# An antibody Fv against a Streptomycetaceae carrier domain

The target was a carrier domain-containing protein from Streptomycetaceae: MSTGTQLRQELTDMWQEIFAVPDEEFDSEESLFEAGGTSLQAVQLMTRIEEAYGVQIPLPVVFAEGSVDRLAELVEEGLLASLGELSEEEALRMLQEETERAARDA

The starting binder was an antibody Fv: VH: EVQLVQSGAEVKKPGESLKISCKGSGYTSTKYWIGWVRQMPGKGLEWMGDIFPPASLSYYSEKFKVQVTISADKSISTAYLQWSSLKASDTAMYYCARLDVSEHYYYDYWGQGTLVTVSS VL: DIVMTQTPLSLSVTPGQPASISCRSSQSLHDGSYFRSLHWYLQKPGQSPQLLIYEISKRFEGVPDRFSGSGSGTDFTLKISRVEAEDVGVYYCMQLQQSPFTFGQGTKVEIK

Predicted starting complex, target first:
Amino acid sequence: MSTGTQLRQELTDMWQEIFAVPDEEFDSEESLFEAGGTSLQAVQLMTRIEEAYGVQIPLPVVFAEGSVDRLAELVEEGLLASLGELSEEEALRMLQEETERAARDA
Amino acid sequence: EVQLVQSGAEVKKPGESLKISCKGSGYTSTKYWIGWVRQMPGKGLEWMGDIFPPASLSYYSEKFKVQVTISADKSISTAYLQWSSLKASDTAMYYCARLDVSEHYYYDYWGQGTLVTVSS
Amino acid sequence: DIVMTQTPLSLSVTPGQPASISCRSSQSLHDGSYFRSLHWYLQKPGQSPQLLIYEISKRFEGVPDRFSGSGSGTDFTLKISRVEAEDVGVYYCMQLQQSPFTFGQGTKVEIK
């Protein structure tokens, strides 16, 4: 299971909770603005993302570009960037350990 | 070609109101914010705030939040910076700039600037 | 607020010689591609600012390769390998990571 698949599901869950969108009406390509979201919902989403992943995504990006698909890309890149001080092997190992821990604790 | 064209220079007295404009052209505005940046005489650049014209959503620096109003008319691709009561300390050059949030995250194109002079 | 501190504030350079400008942030800035919100702008005399270097080290379209950017964390550097007359102006670093977005004080580059 790739971290990208789990991440997209977690972001989908956050989105649907904040925006109260049922599965059959959810569109992973719609930005918050395109979905008719408010600035308060954008702040809620960026806050949830920061709490969950330690990744800050600026409000202008979240509001105008923040679809689940786009946010998943940004979170993934933010996680890799935070590991950039380690060797590639060490960073990959740590990401794998985090994924295994998360799966075990669920 | 992308252009941001600002309204002309203004000479005002303290207490007067003012609304300056920034008209964008050469691009589709659905993915861009317009920011306002102040440069006081002989000083550096200060970010004032941004607006996303499709939603008329403004996002302010706390320093400027109660001093100015940022607004837009998306039907003519124009953003505005507005004062209800000017002070001499508002004398400055004011730039608008386009914030790309789709492929990158930076101000890529800037208006020519609007010089506002407030003196008695 | 993230404070951006540039050094030096003024730099006088013999044509063809290198120049280096330092920018230090009061908080760490991320260096990932979409979160690399540290950019460099040049304001030539009488002109609007123009984007020079984005995401710490990437040159904007049309920027000569004598300009380079580097850095991570809190310390960032803009280098000009051989200063030319057209490079005079005020250079600003800017962060867009956190509101309020902030610029450094500017570094004035002159030819001597």

Numbering is sequential along each chain. Binder residues carry VH or VL, and residues without a prefix belong to the target. All structures and binding outcomes here were predicted by computer, with nothing measured at the bench.

The site was mostly helical, with a loop from G54 to P58 leading into a nonpolar patch around P60, V61, F63 and A64. VH covered this patch, reaching F33 and S39 with CDR-H2, and E65 and R70 with CDR-H3. VL rested its CDR-L1 against L74 and E77. Each variant was compared with its parent, the best design up to that point.

## VH around P60 and E65

VH S102R replaced a serine that lay against E65 and made a backbone hydrogen bond to R70. The variant ranked worse and could not be placed reliably on the target. Arginine might have paired with E65, but its bulk and the nearby positive charge of R70 may have outweighed that.

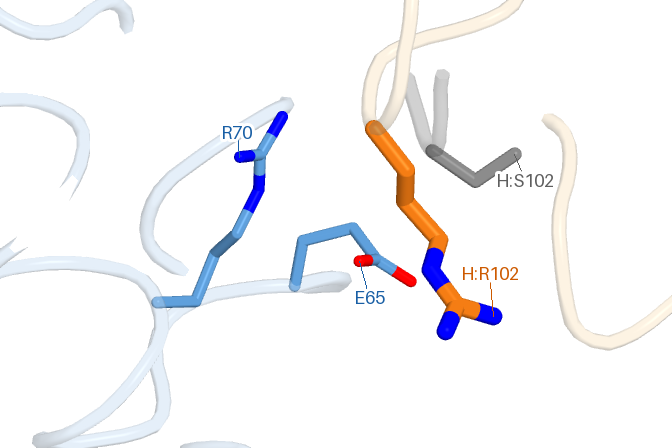
VH S102R laid onto the parent's pose near E65 and R70, with the old side chain gray, the new one orange and target residues blue. Throughout, dashed lines are the polar contacts of just the one model drawn; the text counts only contacts that most of the models share.

VH W33P removed a tryptophan that covered P60 and F63 and hydrogen-bonded to the P60 backbone. This was predicted to be severely damaging, and no dependable pose emerged. Proline offers neither an aromatic face nor a hydrogen-bond donor, and it may also have distorted CDR-H1.

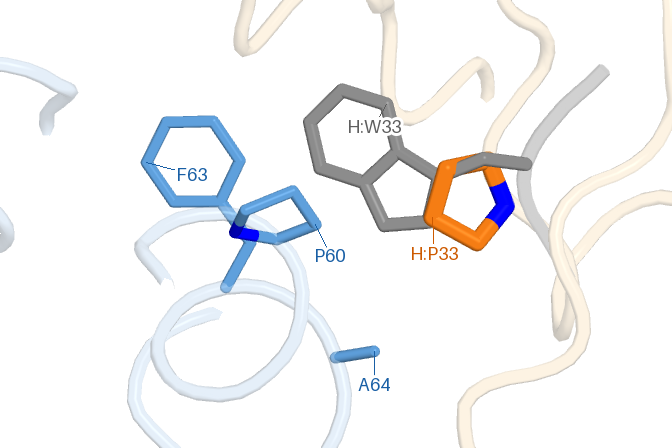
VH W33P beside P60, F63 and A64.

## The VL edge

VL D31E + VL Q97Y changed an aspartate with no steady target contact and a glutamine that grazed Q56. The pair was predicted to be tolerated. The glutamate brushed S82 and the tyrosine found no lasting partner. VL F35 lost L74 and VH L99 lost P60, apparently at little cost.

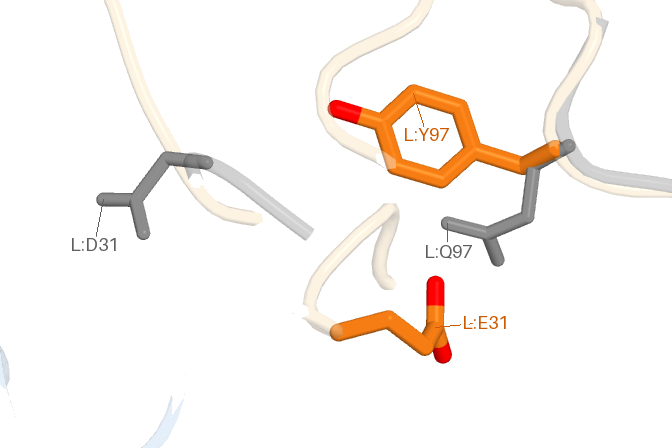
VL D31E + VL Q97Y, with the parent laid onto the new pose and no target residue close enough to draw.

In VL H30S + VL F35Y, the histidine had no consistent partner and the phenylalanine leaned on L74. The ranking hardly moved. The serine just reached E85 while the tyrosine left L74, again suggesting that this ring contact was dispensable.

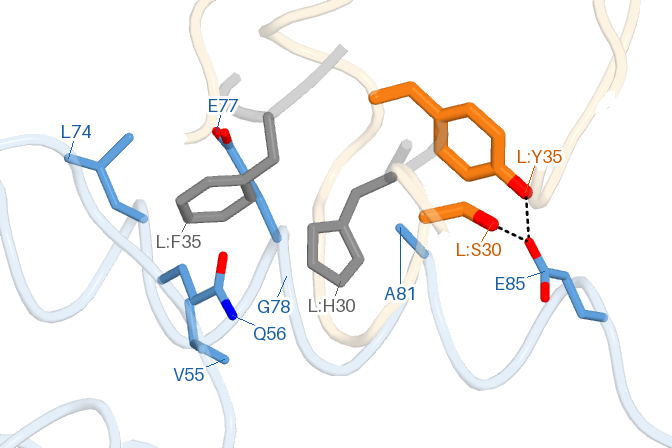
VL H30S + VL F35Y with target residues including Q56, L74 and E85.

VL Q97Y alone replaced the glutamine at the fringe of Q56. It ranked level with the parent and was not kept. The tyrosine made no steady contact, and VL F35 again came away from L74.

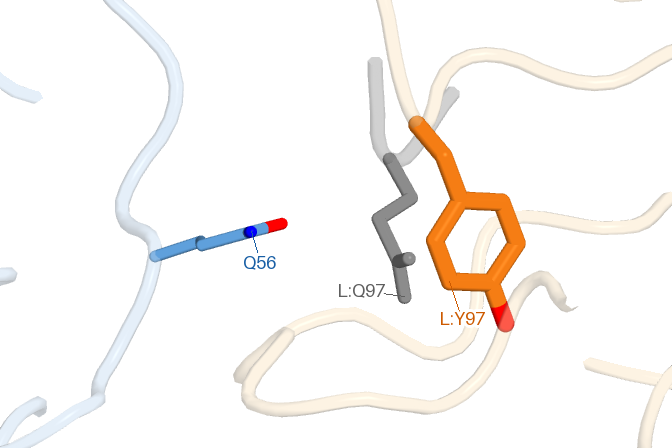
VL Q97Y near Q56.

## The nonpolar patch and its rim

VH A55Y + VH Y105F altered an alanine tucked against F33 and F63 and a tyrosine lying over P58 and V61. The variant was predicted to bind far worse, with no reliable pose. A ring may not have fitted in the alanine's space, though the lost hydroxyl at VH 105 could also have mattered.

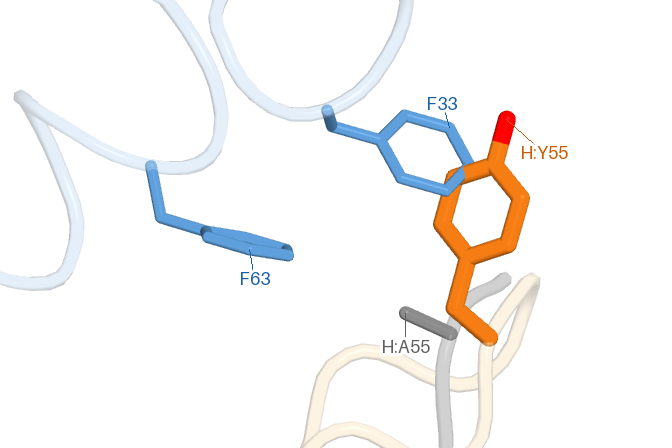
VH A55Y laid onto the parent's pose beside F33 and F63.

VH V101K + VL F35Y exchanged the valine on P60 and V61 and the phenylalanine on L74. It ranked far worse, and its placement was uncertain. Since VL F35Y had been tolerated in another pair, the likelier cause was a long, charged lysine on a nonpolar surface.

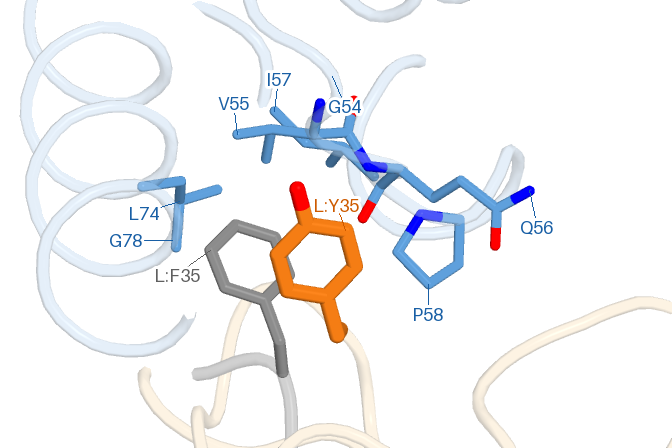
VL F35Y laid onto the parent's pose near G54 to P58, L74 and G78.

VH F52L + VH Y105N removed two rings, the first touching F33, F63 and A64, the second P58 and V61. Predicted binding was worse, and no pose could be trusted. The smaller side chains probably covered the patch less well, but their effects could not be separated.

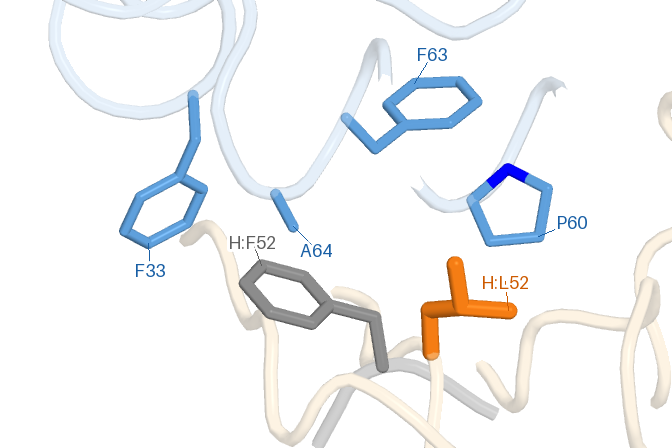
VH F52L among F33, P60, F63 and A64.

VL F35L + VL Q97S shortened the residues that met L74 and skimmed Q56. The ranking was essentially unchanged. The leucine settled on A81, the serine still skimmed Q56, and VL Y34 traded E77 for P58, so this rim seemed able to rearrange freely.

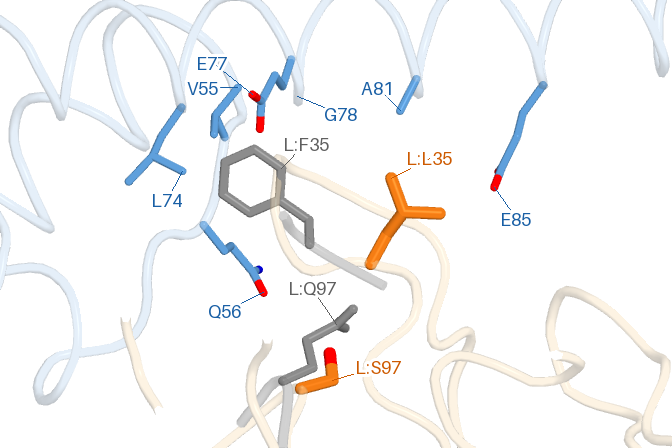
VL F35L + VL Q97S with target residues including Q56, L74, E77 and A81.

## VH from S39 to E65

VH W33Y + VH L57D changed the tryptophan on P60 and F63 and a leucine against S39 and F63. The variant ranked better and became the parent. The tyrosine kept both the packing and the hydrogen bond at P60 but gave up F63, and VH L99 lost P60. The aspartate still touched F63 and now hydrogen-bonded to S39. A polar partner plausibly suited that serine better, although neither mutation was tested alone.

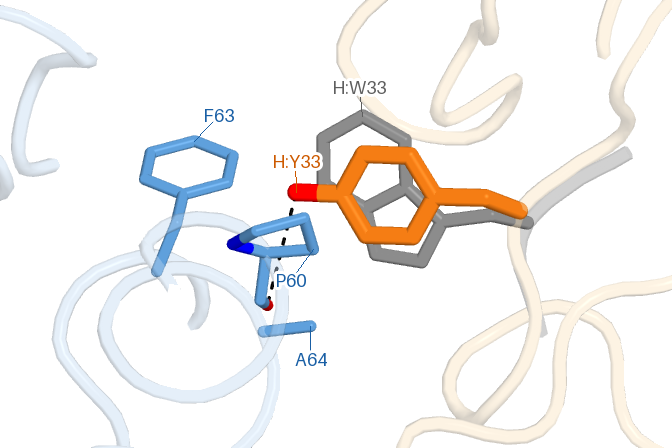
VH W33Y beside P60, F63 and A64.

VH S102T + VL S33G replaced one serine at E65 and R70 and another just within reach of A81. They were predicted to be tolerated, without advantage. Threonine preserved both contacts, probably because it is close to serine in size, and the glycine grazed Q56. VH Y33 gained A64, while VL D31 came near the like charge of E85.

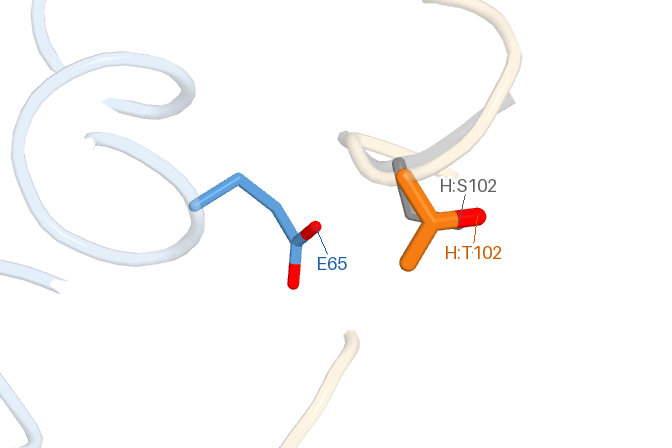
VH S102T next to E65.

VH V101K + VL S33M changed the valine over P60 and V61 along with the serine near A81. The result ranked far below the parent and had no credible pose. Two large losses now shared the lysine, which strengthened the case against it.

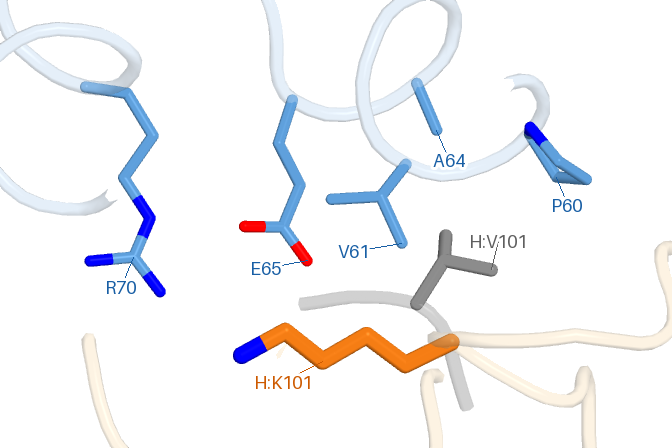
VH V101K with P60, V61, A64, E65 and R70.

VH K31P + VL S33G removed a salt bridge to E65 and trimmed the serine beside A81. Predicted binding stayed about the same. Proline rested against A64 and E65, and glycine lightly touched G78 and A81. Either the salt bridge was worth little or the new contacts made up for it.

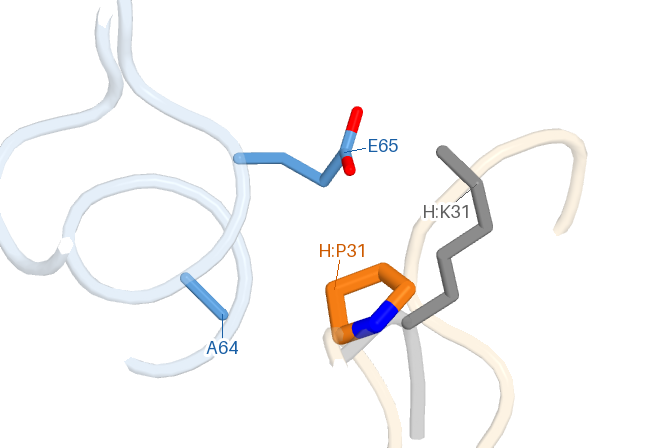
VH K31P beside A64 and E65.

VH V101M + VL S33V again replaced the valine on P60 and V61 and the serine by A81. The combination was predicted to be highly damaging, leaving the pose unresolved. Methionine is uncharged, so if VH 101 was responsible, size or shape mattered even without a charge.

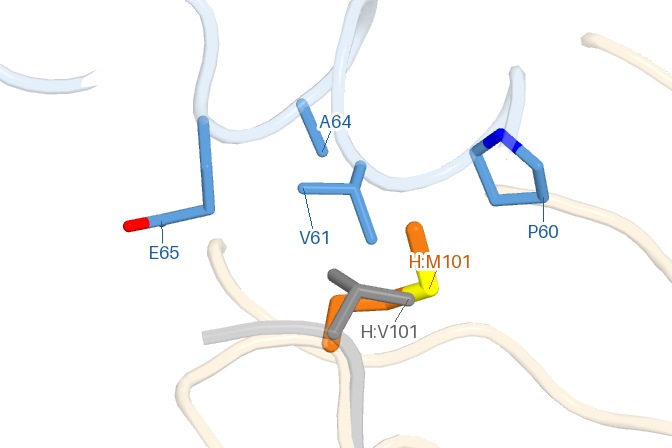
VH V101M laid onto the parent's pose near P60, V61, A64 and E65.

## CDR-L1 and CDR-H3

VL Y34V replaced a tyrosine lying on L74 and E77. This single mutation was predicted to be advantageous and was carried forward. The valine contacted I57 and L74, and its backbone hydrogen-bonded to the backbone of Q56. VL S33 also gained a hydrogen bond to Q56, while VL F35 left L74. The smaller, beta-branched residue probably let CDR-L1 lie along the target loop.

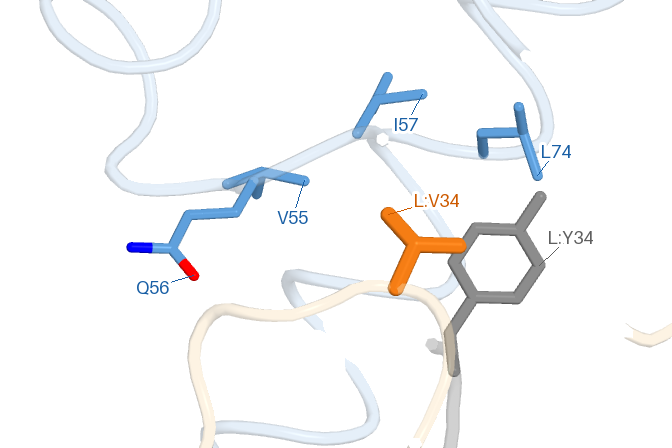
VL Y34V, with the parent laid onto the new pose, near V55, Q56, I57 and L74.

VH S102P + VH Y105K altered the serine at E65 and R70 and the tyrosine over P58 and V61. It ranked far worse, with no trustworthy placement. Proline could have bent CDR-H3, and lysine put a charge where a ring had covered nonpolar residues. Either might have been enough.

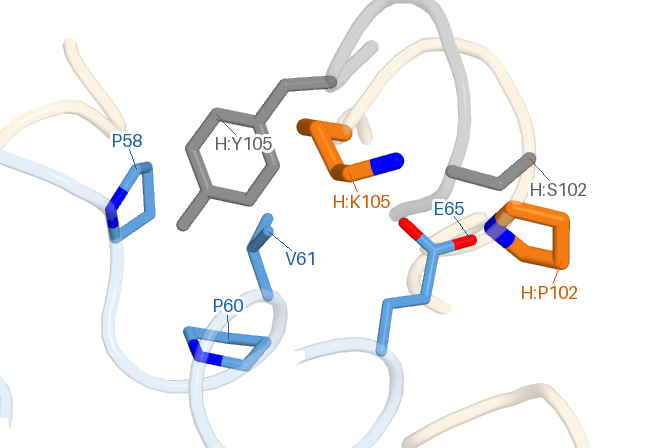
VH S102P + VH Y105K with P58, P60, V61 and E65.

VH V101Y + VL H30V changed the valine on P60 and V61 and a histidine without a steady contact. The variant was predicted to bind much worse. The tyrosine met V61, A64 and E65 but missed P60, and both VH K31 and VH S102 lost their contact with E65. VL V30 found no partner, so the bulky ring was the probable cause.

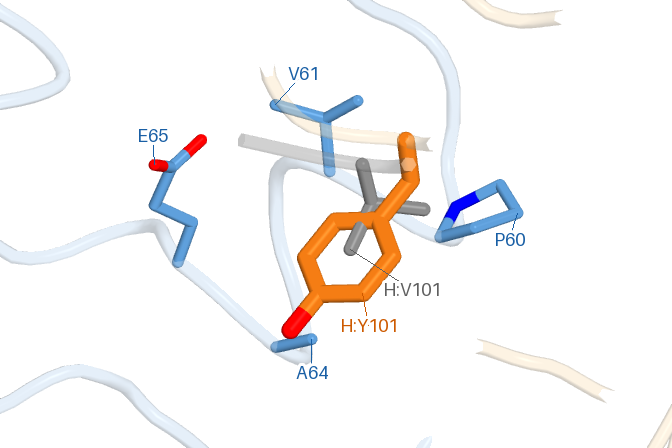
VH V101Y among P60, V61, A64 and E65.

## CDR-H2 and CDR-L3

VH D57E + VL Q97Y lengthened the aspartate at S39 and F63 and replaced the glutamine grazing Q56. The variant ranked better, and both mutations were kept. Glutamate retained the aspartate's contacts, the tyrosine had no steady partner, and VL D31 gained a backbone hydrogen bond to Q56. VL Q97Y had been neutral on the starting design, which pointed toward the glutamate, but the contacts did not clearly explain the gain.

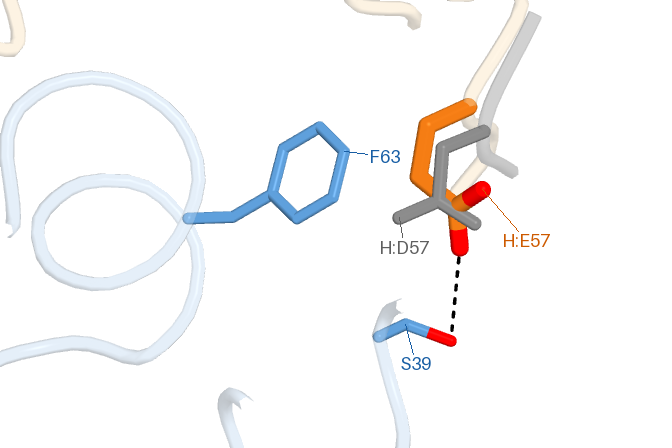
VH D57E beside S39 and F63.

## What the target wants

That last variant was the best overall. It carried VH W33Y + VH L57E + VL Y34V + VL Q97Y relative to the start, ranked far above it, and had a confidently predicted interface.

Its sequence was: VH: EVQLVQSGAEVKKPGESLKISCKGSGYTSTKYYIGWVRQMPGKGLEWMGDIFPPASESYYSEKFKVQVTISADKSISTAYLQWSSLKASDTAMYYCARLDVSEHYYYDYWGQGTLVTVSS VL: DIVMTQTPLSLSVTPGQPASISCRSSQSLHDGSVFRSLHWYLQKPGQSPQLLIYEISKRFEGVPDRFSGSGSGTDFTLKISRVEAEDVGVYYCMQLYQSPFTFGQGTKVEIK

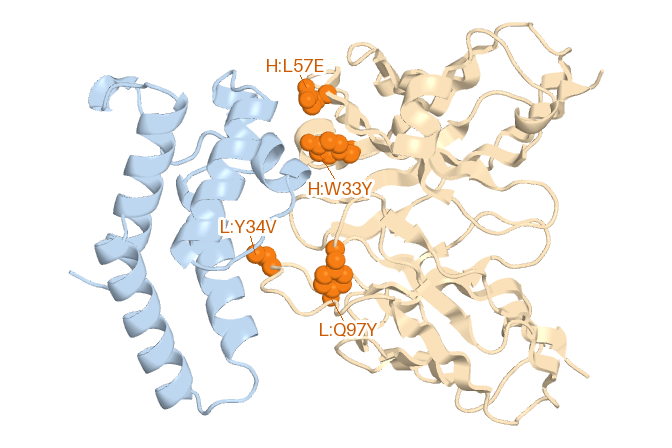
The final complex, with the target pale blue, the binder pale orange and the side chains that differ from the start as orange spheres.

The predictions favored a close-fitting, largely aromatic cover for the nonpolar patch: VH F52 and the small VH A55 against F33 and F63, VH Y59 on L59 and P60, and VH Y105 over P58 and V61. At VH 33 they favored a ring able to hydrogen-bond to the P60 backbone. VH 101 did best as a compact valine, and VH 102 as serine or threonine.

At the edges, they favored an acidic residue at VH 57 to accept a hydrogen bond from S39, and valine at VL 34, with CDR-L1 hydrogen-bonded to Q56. VH 31, VL 35 and VL 97 were more permissive. The changes to avoid, several seen only in pairs, were long or bulky residues at VH 55, 101 and 102, proline at VH 33 or 102, and loss of the rings at VH 52 and 105.